Q: What surface of the target does this nanobody cover?

A: A patch of strands and flanking loops on a glycan binding protein Y3-like domain-containing protein from Coprinopsis marcescibilis. All structures and binding effects here are computed, not measured.

Q: The target sequence is: MFKGTLTAVLTIAVLVANVSAQDWDVGCIDTGVSANCFDFIDSFCGSIGGITVRPLDNVARCFNLDSKVKCDFTAWFDTPGNSTKSAEPSVESCKQLLGIASKLCPMGGFGHITGERGFQYLVDPNLGSCGSDEANGNPS

The starting nanobody, numbered sequentially rather than by an antibody scheme, is: QVQLVETGGGLVQPGGSLRLSCTASGFSLSIIPVTWYRQAPGKQRELVAVISGSDGDTNYTDSVRGRFTISRDNTKNMVYLQMNSLKPEDTAVYYCNVLPFRSWGQGTQVTVSS

Backbone model:
Amino acid sequence: MFKGTLTAVLTIAVLVANVSAQDWDVGCIDTGVSANCFDFIDSFCGSIGGITVRPLDNVARCFNLDSKVKCDFTAWFDTPGNSTKSAEPSVESCKQLLGIASKLCPMGGFGHITGERGFQYLVDPNLGSCGSDEANGNPS
Amino acid sequence: QVQLVETGGGLVQPGGSLRLSCTASGFSLSIIPVTWYRQAPGKQRELVAVISGSDGDTNYTDSVRGRFTISRDNTKNMVYLQMNSLKPEDTAVYYCNVLPFRSWGQGTQVTVSS
Repeated sequence: MFKGTLTAVLTIAVLVANVSAQDWDVGCIDTGVSANCFDFIDSFCGSIGGITVRPLDNVARCFNLDSKVKCDFTAWFDTPGNSTKSAEPSVESCKQLLGIASKLCPMGGFGHITGERGFQYLVDPNLGSCGSDEANGNPS
Repeated sequence: QVQLVETGGGLVQPGGSLRLSCTASGFSLSIIPVTWYRQAPGKQRELVAVISGSDGDTNYTDSVRGRFTISRDNTKNMVYLQMNSLKPEDTAVYYCNVLPFRSWGQGTQVTVSS
């Protein structure tokens, strides 16, 4: 399990720093297929933008990497409190977290940006193909 | 392969106690929400208890609140459901689930009868 802080990179042109430092936690999957699902992150995170997710619910997408491997993505709303309010995932936090998880975790990874609306994200390369109705990021 | 296994079910008298265990292999449960569900014959699966991955907060369905306790042991990569003051209405197959993986185990049968 890995922890870290996201920091905006300042430009040499002396940009006044609106540096947003955000902590993150990532766990790796320790078994299964090693594959690079990085190129689907923008498609996944973009596809869930504007989707409202109920407490303890999720949204998932599947992308075929090649003839043998698929990439499974999930966003879930981890809020077990008394909240009855649905929320939308942050597309930017989705991209940032899954970018970290893909780099750290060759067999897939999951985690969250600390303090961000209760959303967590998973990328998981698996053997096989997406179902025909699920392929290329279609809703399952 | 990612797996979830439930254990600890059995036959118990009303008022008795059982502790169910959920273990995972292939990933750490320490930052992922874990949910216990149950399903009685002929009924829909219902949520029983949940423990948050991010802060360890818990919640329960009203019929078990005060009697059941969900907890996590990260050193053993396990989640537990302590069930006290069991009633016949608690008879069901109990499942632990980690929704992001969309994976269910076999479940463990709990039967409460005199």

Would the binder mutations G26→L, S30→L and L99→N be considered affinity-maturing?

A: No, they erode predicted affinity. L26 keeps the backbone hydrogen bond to target D30 and leans on T31, L30 meets target M1 more fully, and N99 hydrogen-bonds to target L56 and N58. However, binder Q1 loses its bond to target T31, possibly displaced by the new side chain at 26.

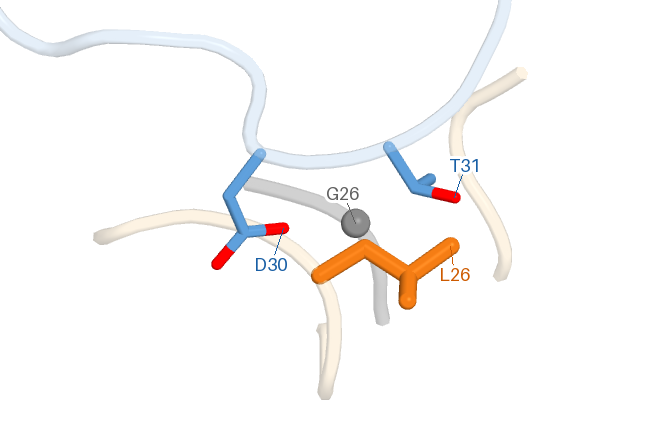
G26→L beside target D30 and T31, with the old residue gray, the new one orange and the target blue. Throughout, dashed lines are the polar contacts of just the one model drawn; the description keeps to bonds found in a majority of the models.

Q: Briefly: I32→Y, P33→L and F101→V, and binding?

A: They greatly impair predicted binding. In the starting design, I32 rests against target F110, P33 against target W76, D78 and Q120, and F101 against target I29, F110 and L122. The mutant cannot be placed reliably, perhaps because CDR1 and CDR3 packing change together.

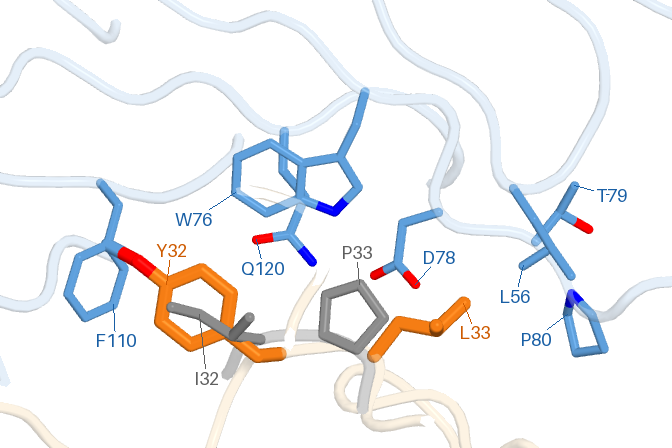
P33→L and I32→Y near target W76, D78 and F110.

Q: Would you expect S52→N and F101→S to help engage the target?

A: No, they should hinder it severely. They replace a CDR2 serine that hydrogen-bonds to target D78 and a ring that covers hydrophobic surface. No dependable pose emerges to show which loss matters more.

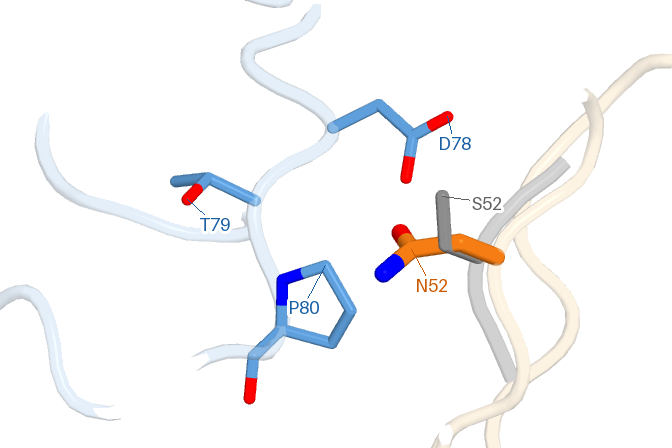
S52→N overlaid on the earlier pose, near target D78, T79 and P80.

Q: Any binding penalty from G26→S, F101→V and R102→T?

A: Yes, a predicted penalty. V101 loses the phenylalanine's hydrophobic contacts and T102 the arginine's glancing ones, though binder P100 gains target N58. Like leucine, serine at 26 touches target T31 while binder Q1's bond there disappears.

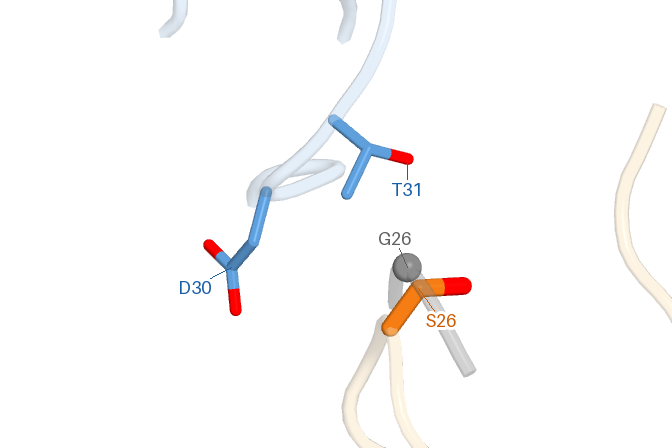
G26→S beside target D30 and T31.

Q: Do G26→L and S52→A make a better or a worse binder?

A: A worse one, by prediction. A52 still meets target P80 but has no hydroxyl to offer D78. Binder Q1 again loses its bond to target T31, suggesting that glycine at 26 leaves room for it.

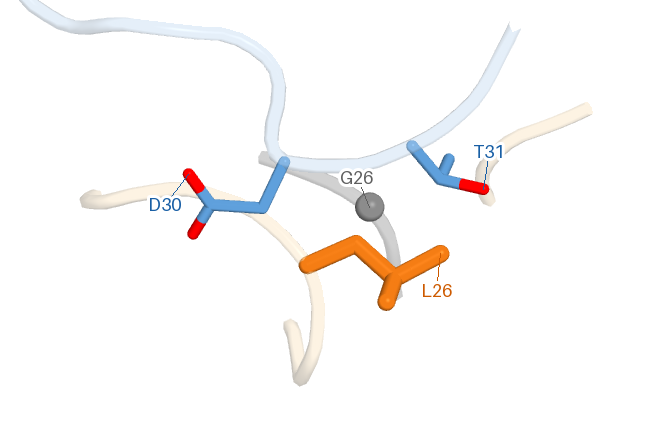
G26→L with target D30 and T31.

Q: Would I32→K and S52→I mature affinity?

A: No, modelled affinity falls. The binder adopts a different pose, with K32 leaving target F110 for a salt bridge to D124, and I52 lying against target W76, D78 and F110. These gains apparently do not repay the lost arrangement, including the serine's hydrogen bond.

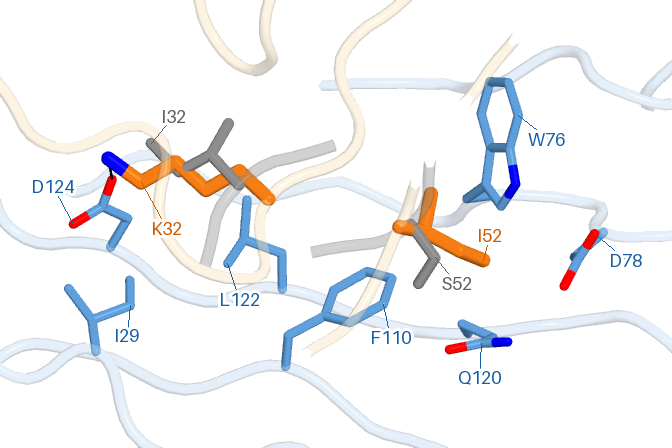
S52→I and I32→K near target D78, F110 and D124, with the old binder overlaid on the new pose.

Q: In short, what do F27→Y, I31→L and V50→M do to binding?

A: They impair it in the model. Y27 and M50 keep their predecessors' partners. L31 retains target D25, V26 and Q120 but loses M1 and F110, so isoleucine's branching may fit better here.

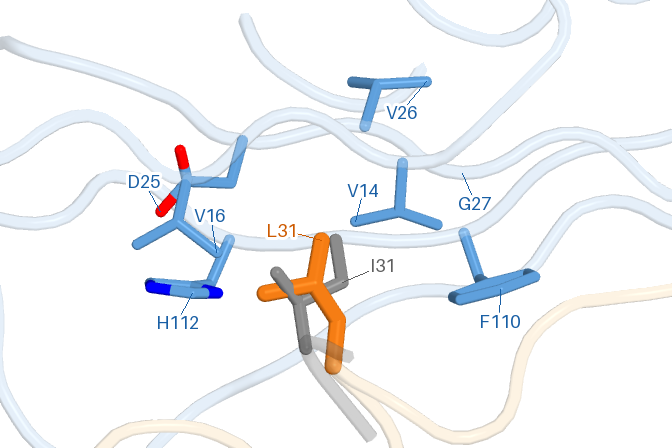
I31→L near target D25, V26 and F110.

Q: Should S52→F, P100→R and F101→W help engagement?

A: No, they are expected to hinder it greatly, and no convincing pose is found. All three add bulk, including where S52 bonds to target D78 and P100 sits against target W76 and L122. Crowding is plausible, as is a cost from putting charge on hydrophobic surface.

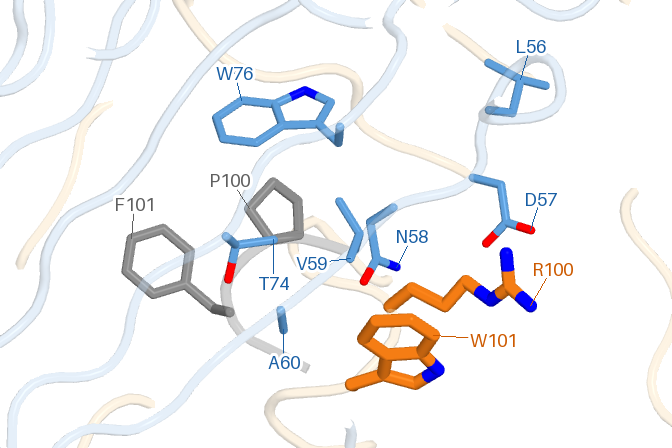
F101→W and P100→R overlaid on the earlier pose, near target N58, T74 and W76.

Q: Is there a penalty for P33→Q and S52→R?

A: Yes, a large predicted one. Compact P33 and S52 both contact target D78. Arginine could in principle pair with that aspartate, but the mutant has no reliable placement, so the longer side chains may not fit together.

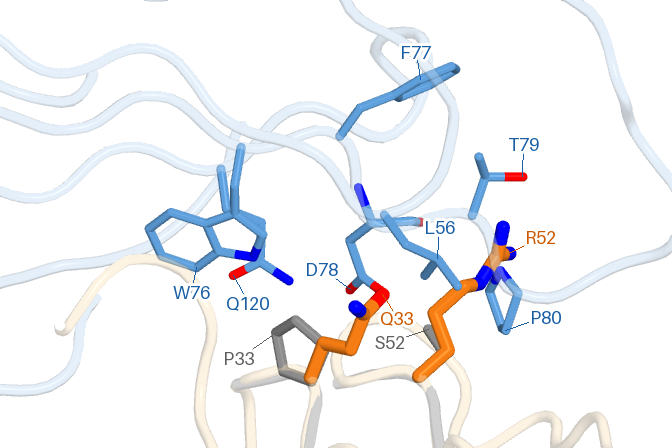
S52→R and P33→Q overlaid on the earlier pose, near target W76, D78 and P80.

Q: Better or worse with I32→W and S52→Y?

A: Far worse, as computed, with the pose unresolved. Large rings replace the residues touching target F110 and D78, possibly overfilling the space. Every replacement of S52 has fared badly, although always alongside other mutations.

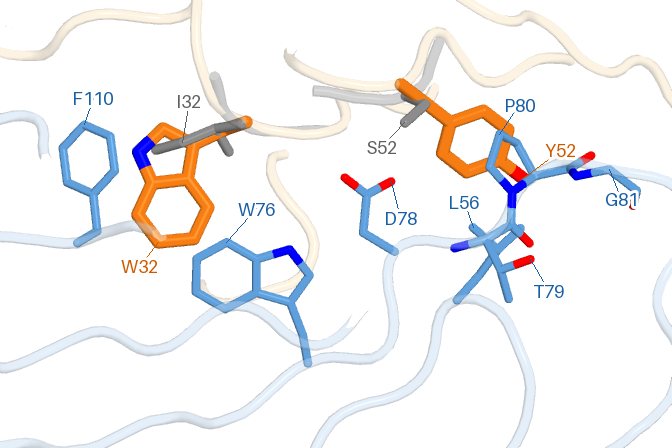
S52→Y and I32→W overlaid on the earlier pose, near target D78, P80 and F110.

Q: Would P100→R and F101→R count as affinity maturation?

A: No, predicted affinity drops sharply, and no trustworthy pose remains. The original pair covers target I29, W76, F110 and L122, a hydrophobic surface probably ill suited to two positive charges. The starting nanobody is still the best design so far.

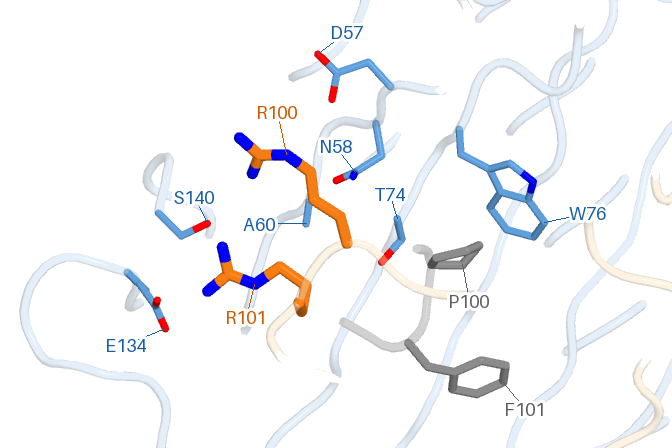
P100→R and F101→R overlaid on the earlier pose, near target N58, T74 and W76.

Q: Briefly: P33→E, S54→A and D57→E, and binding?

A: They improve predicted binding, and this mutant becomes the best design so far. Position 54 trades a backbone bond to target D78 for packing against H112, while 57 still only grazes target P80. E33 loses target W76 and Q120 and sits near the like charge of D78, so the contacts do not readily explain the gain.

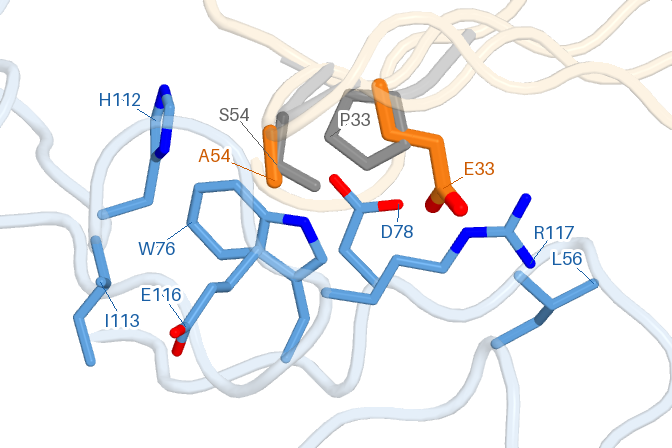
P33→E and S54→A near target W76, D78 and H112.

Q: On that background, would you expect D55→A, N59→D and P100→Q to help?

A: No, they should hinder engagement badly, and the model settles on no clear pose. Binder D55 has no stable partner, but N59 hydrogen-bonds to the backbone of target P80, and P100 touches target W76. Aspartate cannot donate that bond, and polar glutamine may suit the tryptophan less well.

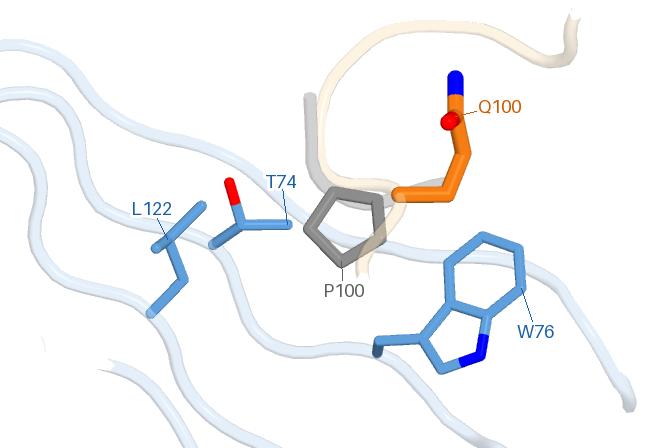
P100→Q near target T74, W76 and L122.

Q: Any binding penalty from L99→P and P100→F?

A: None; it's a large predicted bonus, and both join the best design so far. P99 gives up target L56 and D57, keeps W76 and adds a backbone bond to N58. F100 spans target T74, W76 and L122, where proline reaches only W76. Binder V50 gains target L56, while A54 loses target H112 and F101 loses target I29 and L122. Proline may shape CDR3 to present the new ring, but neither mutation is tested alone.

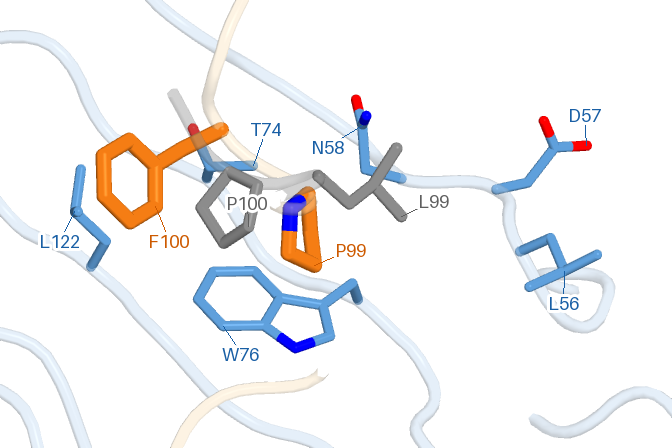
L99→P and P100→F near target N58, T74, W76 and L122.

Q: Do E33→L, A54→G and P99→F make that binder better or worse?

A: Much worse, by prediction. L33 removes the like-charge pairing and contacts target L56, D78 and T79. Yet G54 loses a backbone bond to target D78, and F99 loses the one to target N58. Binder L47 and V50 also leave target L56, and F27 leaves target I29, suggesting wider loosening.

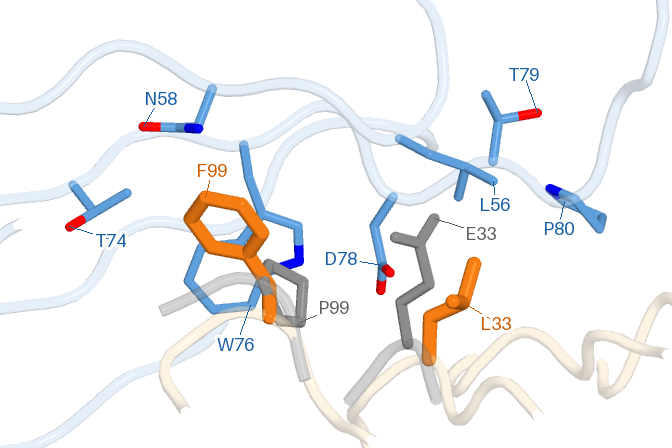
E33→L and P99→F near target L56, N58, W76 and D78.

Q: Would I32→T, T35→S and V50→E be affinity-maturing?

A: No, they heavily erode modelled affinity. T32 keeps target F110 but loses W76, S35 no longer brushes target L56, and E50 abandons target L56 and P80. Binder F27, I31 and L47 also shed contacts. New interactions, including a salt bridge from binder E33 to target R117, seem unable to replace the hydrophobic packing.

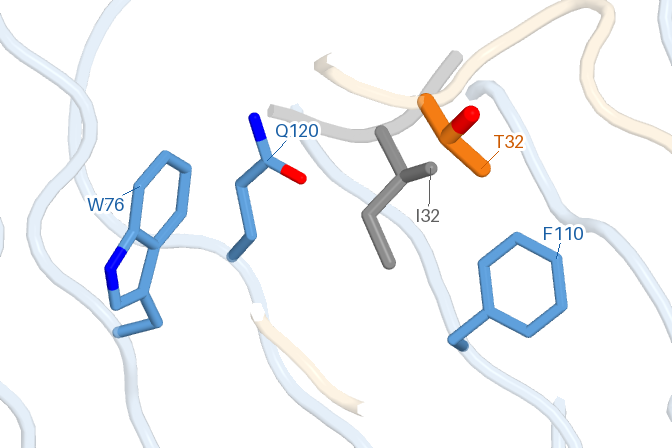
I32→T near target W76, F110 and Q120.

Q: Which design is best overall?

A: The one carrying P33→E, S54→A, D57→E, L99→P and P100→F. It is predicted to bind far better than the start, with a confidently modelled interface.

Its sequence is: QVQLVETGGGLVQPGGSLRLSCTASGFSLSIIEVTWYRQAPGKQRELVAVISGADGETNYTDSVRGRFTISRDNTKNMVYLQMNSLKPEDTAVYYCNVPFFRSWGQGTQVTVSS

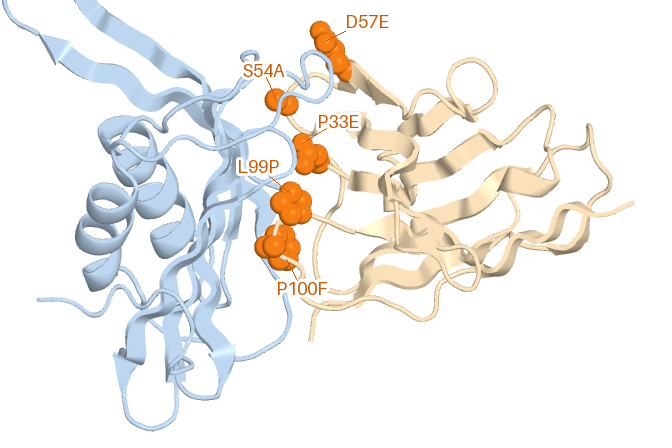
The whole complex, with the target pale blue, the binder pale orange and side chains that differ from the start as orange spheres.

Q: What does this target want from a binder?

A: The predictions favor hydrophobic cover bordered by hydrogen bonds. In CDR3, that means P99 bonding through its backbone to target N58, paired with an aromatic F100 over target T74, W76 and L122. In CDR1, nonpolar F27, I31 and I32 gather around target F110, while G26 bonds to the backbone of target D30. Binder L47 and V50 cover target L56.

In CDR2, they favor a small hydrogen-bond donor at 52, which joins the backbones of G53 and A54 in holding target D78, and an asparagine at 59 for target P80. E33 belongs to the best design, but its own contribution is unclear.

They disfavor mutants with a side chain at 26, bulk at 52, charge at 50, polar or oversized residues at 32, or arginine or glutamine at 100. Replacing F101 also accompanies poor results in the original CDR3, though it is no longer a main contact in the best design. Because the mutations come in groups, each single-position preference remains an inference.